Student: The target is an ABM domain-containing protein from Halobacteria.

Target sequence: MADVVLLKQRVEPGKTDQLREWMAELRSRRDEAVETLQHEGLYTEASFVESRADGTFLLTFLEAEDIDRAFEAYESSTHELDREHREVLDEVLADVQPERNIEVLAEVQPERNIELLYQVTNPERP

Starting binder: MTEEDKEKAKKYAEILLEKIKKEKDEENKKIMKQLYIAYYFFYEFGVEFSKDILEKAEEIVKR

Computed backbone of the complex, before any changes:
């Protein structure tokens, strides 16, 4: 079975628009996004903004062959898109170290204000 | 994604939540939580997932 993980990271106050701009950039650079997805062994990546009373959060859905290997490949990637992605997240996130949060019952609820910002799927996904 | 696909996924997610509450094996619970995440994001946002996740979820839901 493919690995599935949900990452949750707090967005630095005042940086949500910059995050949205980056996600729009990712959408405009789909061919590069697919190349990095394939290199990392990811099947699906989707990014969301969650708005709550206690803050704004970036949620990242990841489906991968091997999630640990995907993280290693992303962190060591020299692809321009990945370098830019890491630089943007370093600036807009309050904590750049994502918690691997699989606790779905407390964090994902239908009444939440969650907005899909970006989605890419590996065309070679099994 | 059809409305029929959304309804099926929502039912699977509901079944998975109930099974998670009763599951005592941490590794099985982790697998069920992963399946729940995949199905929740599918029916809420249309995020697609691989066939092996579908096959595993059907196996667990039928138990």
């Amino acid at each position: 079975m493919a690995d599935v993980v949900l990452l949750k990271q707090r967005v630095e106050p005042g940086k949500t628009d910059q995050l949205r701009e980056w996600m729009a950039e990712l959408r405009s650079r789909r061919d590069e996004a697919v190349e990095t997805l394939q290199h990392e062994g990811l099947y699906t990546e989707a990014s969301f903004v969650e708005s709550r009373a206690d803050g704004t959060f970036l949620l990242t859905f990841l489906e991968a062959e091997d999630i640990d290997r995907a993280f290693e490949a992303y962190e060591s990637s020299t692809h321009e898109l990945d370098r830019e992605h890491r630089e943007v997240l370093d600036e807009v996130l309050a904590d750049v170290q994502p918690e691997r949060n699989i606790e779905v019952l407390a964090e994902v609820q239908p009444e939440r204000n969650i907005e899909l910002l970006y989605q890419v799927t590996n065309p070679e996904r099994p | 994604m059809t409305e029929e696909d959304k309804e099926k996924a929502k039912k699977y997610a509901e079944i998975l939540l109930e099974k998670i509450k009763k599951e005592k094996d941490e590794e099985n619970k982790k697998i069920m939580k992963q399946l729940y995440i995949a199905y929740y994001f599918f029916y809420e946002f249309g995020v697609e997932f691989s066939k092996d996740i579908l096959e595993k979820a059907e196996e667990i839901v039928k138990r």

All structures and binding outcomes here are computed predictions, with nothing measured.

What happens with Ile53Leu + Lys62Asn in the binder?

Tutor: It ranks higher than the start, and both swaps stay. In helix 3, Leu53 keeps the target's Val4 and Glu63 as neighbours and trades Ala2 for Met1, while Asn62 makes no lasting contact. Leucine's shape may fit better, but neither swap can be credited alone.

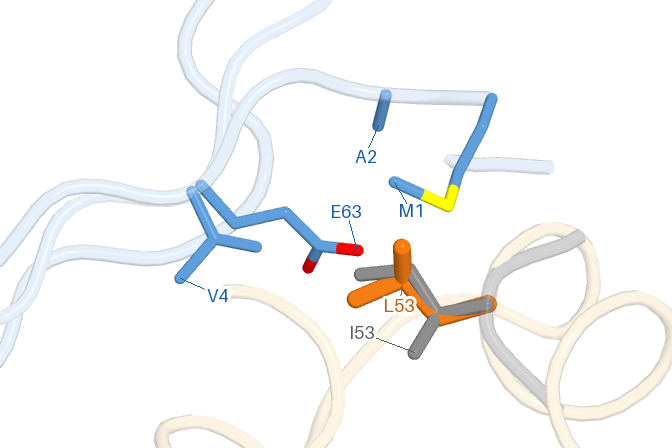
Ile53Leu beside target Met1, Ala2, Val4 and Glu63, with the old side chain gray, the new one orange and target residues blue. The close-ups each come from a single predicted structure, whose polar contacts are dashed; the text goes by what most predictions agree on, which may be fewer bonds.

Student: And Ser50His?

Tutor: That ranks lower than the best design so far. In the binder's loop, Ser50 hydrogen-bonds to target Glu63 through both backbone and side chain. Histidine reaches target Tyr43 and Arg125 but keeps only the backbone bond, apparently a poor exchange.

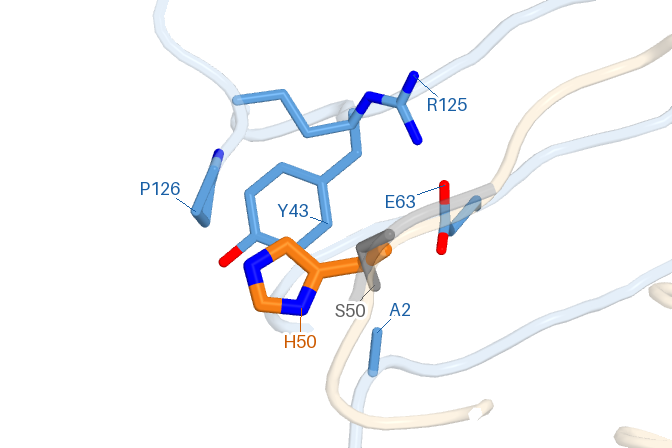
Ser50His near target Tyr43, Glu63, Arg125 and Pro126.

Student: How does Phe45Tyr + Val47Phe fare?

Tutor: It ranks far lower. Tyr45, in helix 2, still touches target Phe48 but loses Ile114. In the loop, Phe47 adds target Phe48 and Gln119 to valine's contacts, while the binder's Gln34 and Leu35 leave target Met1. The added bulk may shift the helix, though either swap could be responsible.

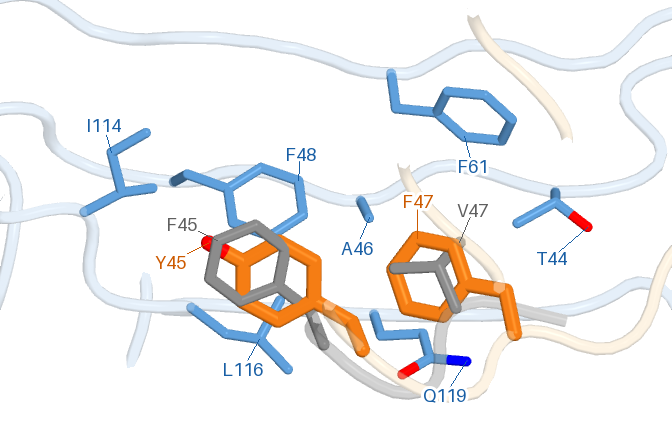
Phe45Tyr + Val47Phe among target Ala46, Phe48, Phe61, Ile114 and Gln119.

Student: What about Glu48Asp?

Tutor: This variant ranks higher and becomes the best design so far. The loop residue keeps its salt bridge to target Arg125, and its backbone now bonds to that arginine instead of target Thr44 and Gln119. Binder Ser50 also settles against the arginine, so the shorter acid may draw the loop closer.

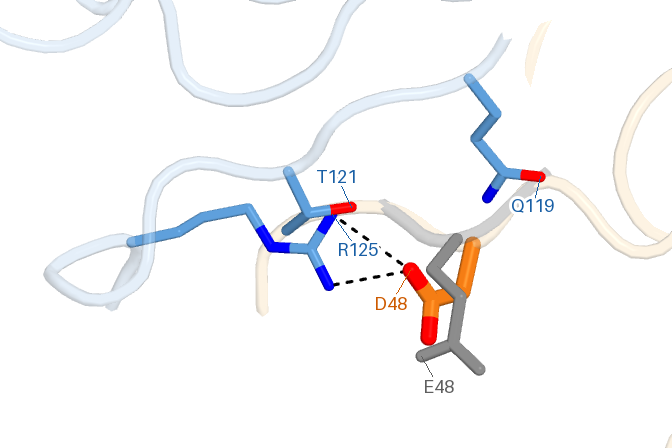
Glu48Asp with target Gln119, Thr121 and Arg125.

Student: And Ala13Leu?

Tutor: It ranks far higher and is carried forward. Neither residue at this helix 1 position holds a target contact. Elsewhere, binder Val47 gains target Leu116, and binder Lys51 stops packing against target Pro126. Those shifts hardly explain the gain; perhaps leucine improves the binder's internal packing.

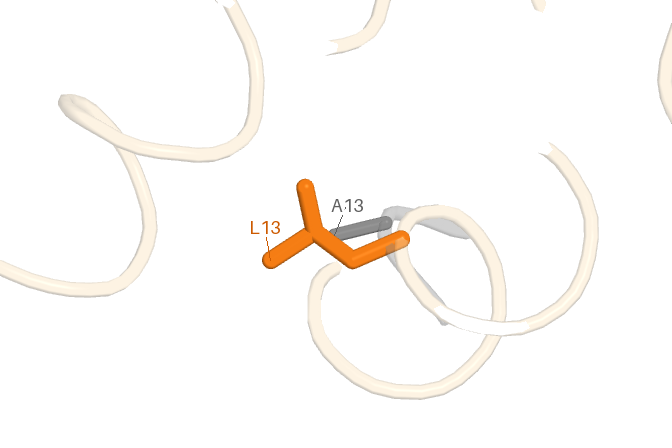
Ala13Leu, with no target residue close enough to draw.

Student: What does Ser50Asn do?

Tutor: The variant ranks lower. Although polar, asparagine fails to reproduce serine's side-chain hydrogen bond to target Glu63. Backbone bonds from binder Asp48 and Lys51 to target Arg125 and Pro126 also disappear, suggesting a displaced loop.

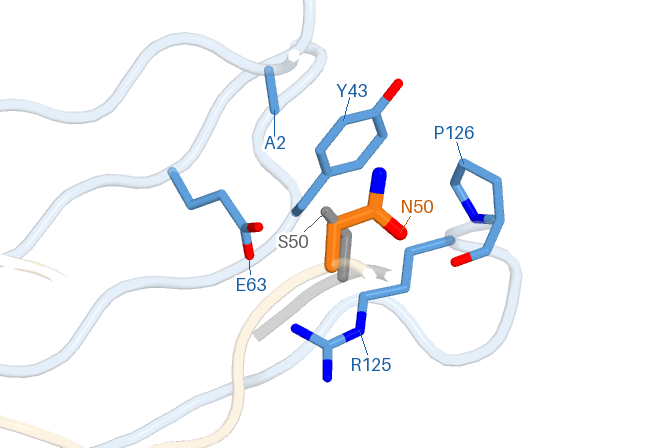
Ser50Asn beside target Glu63, Arg125 and Pro126.

Student: How about Phe41Asp?

Tutor: That ranks far lower. From helix 2, Phe41 lies against the target's Leu6, Phe48 and Phe61. Aspartate loses Leu6 and puts a charge on a hydrophobic patch, where shedding its water is probably costly.

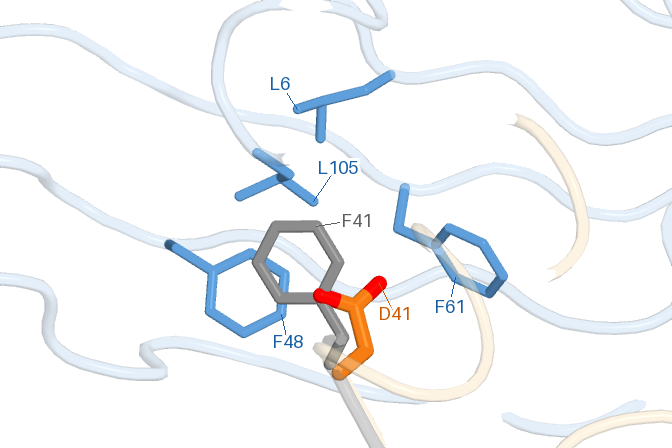
Phe41Asp facing target Leu6, Phe48 and Phe61.

Student: And Phe45Trp + Asp52Ser?

Tutor: The pair ranks lower. Trp45 touches target Phe48 and Ile114 as phenylalanine does. In helix 3, Ser52 hydrogen-bonds to the backbone of target Ala2, which aspartate only grazes. Binder Val47 loses target Leu116, which may matter, but the swaps' effects cannot be separated.

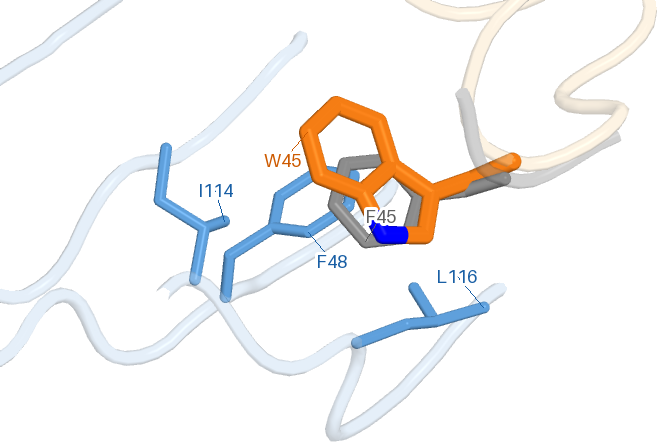
Phe45Trp near target Phe48, Ile114 and Leu116.

Student: What comes of Asp5Glu + Leu17Lys?

Tutor: The ranking is about the same, so neither is kept. Both sit in helix 1. Position 5 has no stable target contact either way, and position 17 goes from none to just brushing target Ala106.

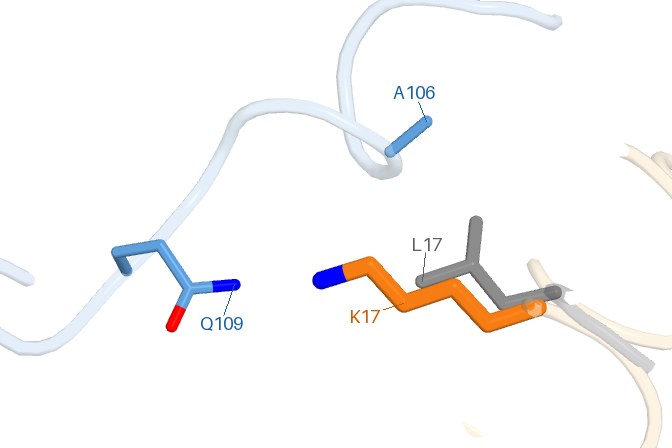
Leu17Lys with target Ala106 and Gln109.

Student: And Ala38His + Asp48Glu?

Tutor: This one ranks far lower, and its placement on the target is too uncertain to read new contacts. Ala38 in helix 2 normally sits against target Phe61, where histidine may not fit. Glu48 also undoes an earlier gain, so histidine cannot take all the blame.

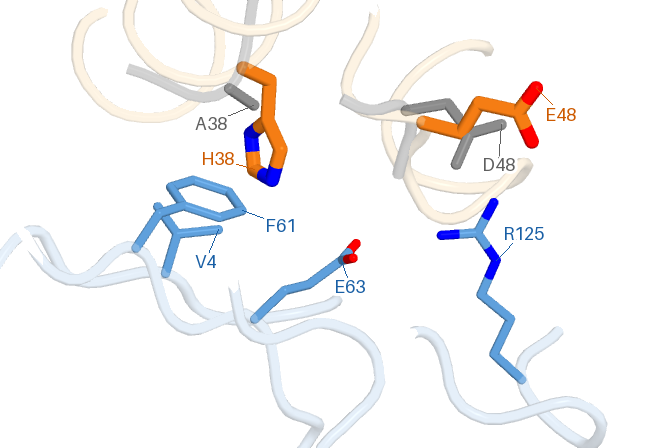
Ala38His + Asp48Glu with target Val4, Phe61, Glu63 and Arg125.

Student: How does Ser50Lys compare?

Tutor: It ranks far below the best design so far. Lysine reaches target Tyr43, but loses the side-chain hydrogen bond to target Glu63 and forms no salt bridge in its place. Binder Lys51 also loses its backbone bond to target Pro126. Histidine, asparagine and lysine all give up the same Glu63 bond, suggesting that serine's short hydroxyl suits this spot.

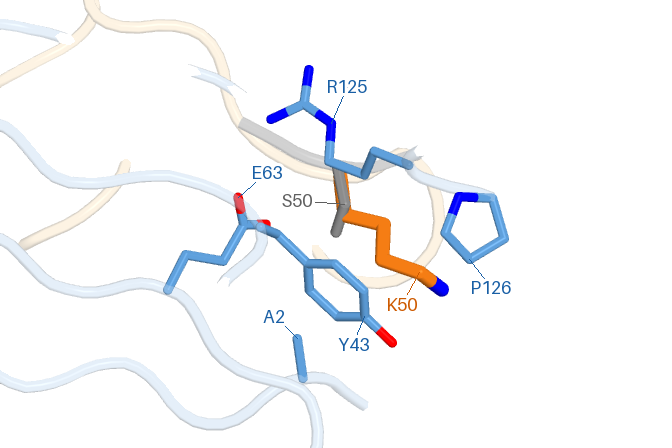
Ser50Lys near target Tyr43, Glu63, Arg125 and Pro126.

Student: What about Phe49His?

Tutor: It ranks lower. Both loop residues only skim the target's Thr44, Glu63 and Arg125, so the contacts don't explain the drop. Phenylalanine might support the loop's own shape.

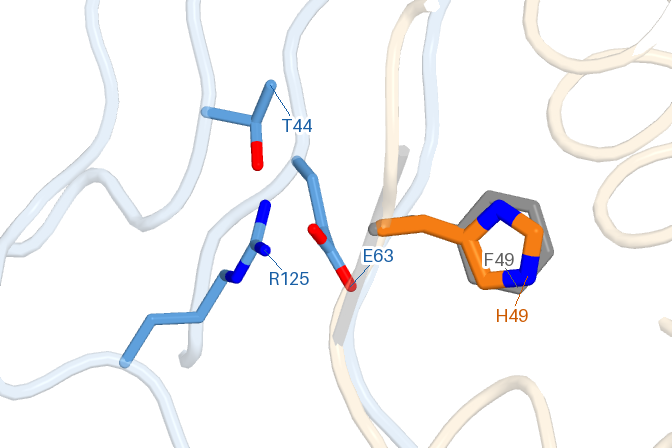
Phe49His beside target Thr44, Glu63 and Arg125.

Student: And Lys33Met?

Tutor: The rank hardly moves, and lysine stays. In helix 2, Lys33 touches target Ile102 and forms a salt bridge with Glu103. Methionine does neither, so those contacts appear dispensable.

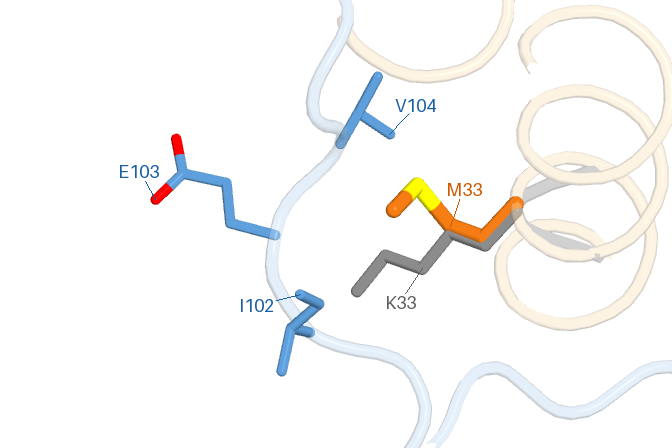
Lys33Met with target Ile102, Glu103 and Val104.

Student: What happens with Ile37Thr + Leu53Ala?

Tutor: It ranks about level and is not adopted. In helix 2, Thr37 keeps the target's Val4 and Phe61 but trades Leu6, Ile102 and Leu105 for Val104. Ala53 gives up leucine's packing, only grazing target Met1 and Glu63. New contacts may compensate: binder Leu17 meets target Leu105, and binder Tyr36 and Tyr40 meet target Val104.

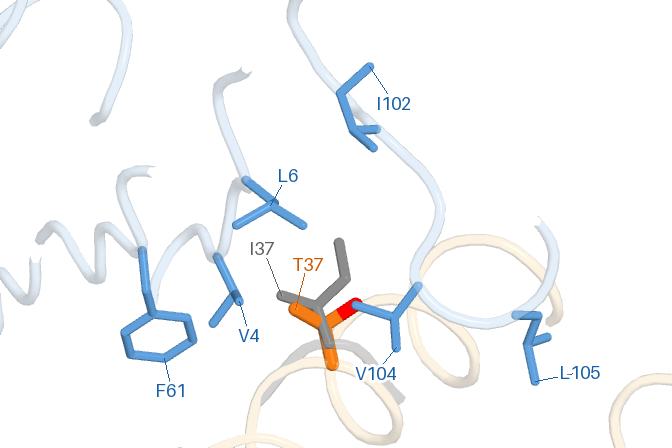
Ile37Thr among target Val4, Leu6, Phe61, Ile102, Val104 and Leu105.

Student: And Phe41Ala?

Tutor: That variant ranks far lower. Alanine retains target Phe61 but cannot reach Leu6 or Phe48. Since both a neutral and a charged replacement fare badly, losing the large hydrophobic ring is the likely shared cause.

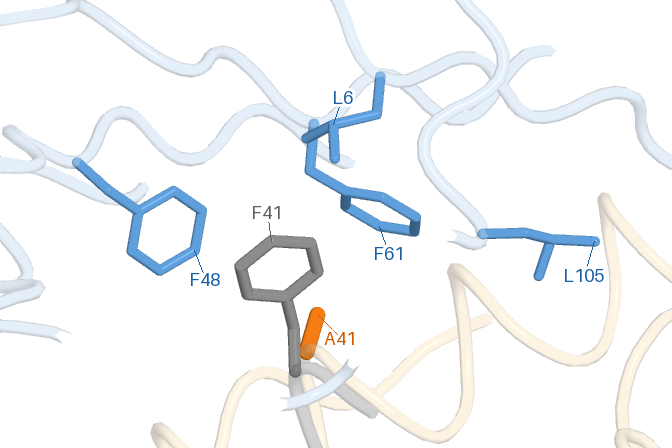
Phe41Ala facing target Leu6, Phe48 and Phe61.

Student: How about Lys33His?

Tutor: The ranking is essentially unchanged, so the swap is left out. Histidine rests against target Glu103 without the salt bridge or the contact with target Ile102, again suggesting that they contribute little.

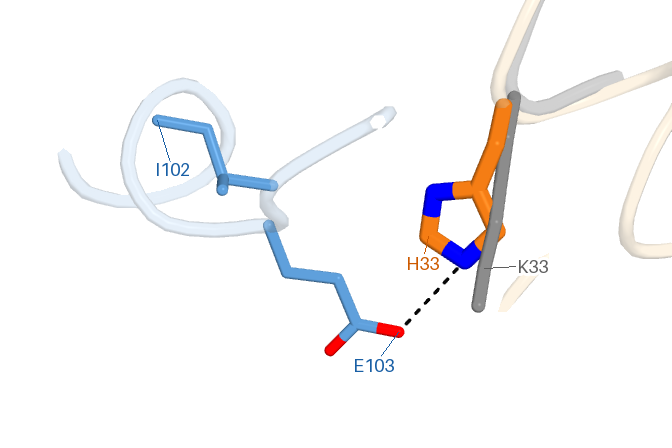
Lys33His beside target Ile102 and Glu103.

Student: Which design is best overall?

Tutor: The one carrying Ala13Leu + Glu48Asp + Ile53Leu + Lys62Asn. It ranks far higher than the start, with a confidently predicted interface.

Final sequence: MTEEDKEKAKKYLEILLEKIKKEKDEENKKIMKQLYIAYYFFYEFGVDFSKDLLEKAEEIVNR

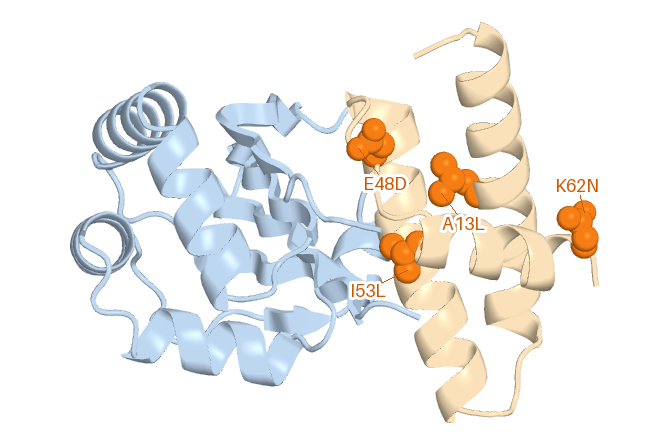
The final complex, with the target pale blue, the binder pale orange and side chains that differ from the start as orange spheres.

Student: So what does this target want from a binder?

Tutor: The predictions favor a hydrophobic helix 2 face over the target's Val4, Leu6, Phe48 and Phe61. The binder's Phe41 has the clearest support: keep it large and nonpolar. Around it, small Ala38, aromatic Phe45 and compact Val47 are the safer choices, although bulkier replacements appear only in paired swaps.

In the binder's loop, they favor a short acid at 48 for target Arg125, phenylalanine at 49, and serine at 50 for target Glu63. Leucine at binder position 13 greatly improves predicted binding without steady target contact, and leucine at 53 is favored in company with Asn62. Binder position 33 is tolerant, as are 5 with 17 and 37 with 53 in the pairs tried. Above all, avoid a small or acidic residue at binder position 41 and anything larger than serine at 50.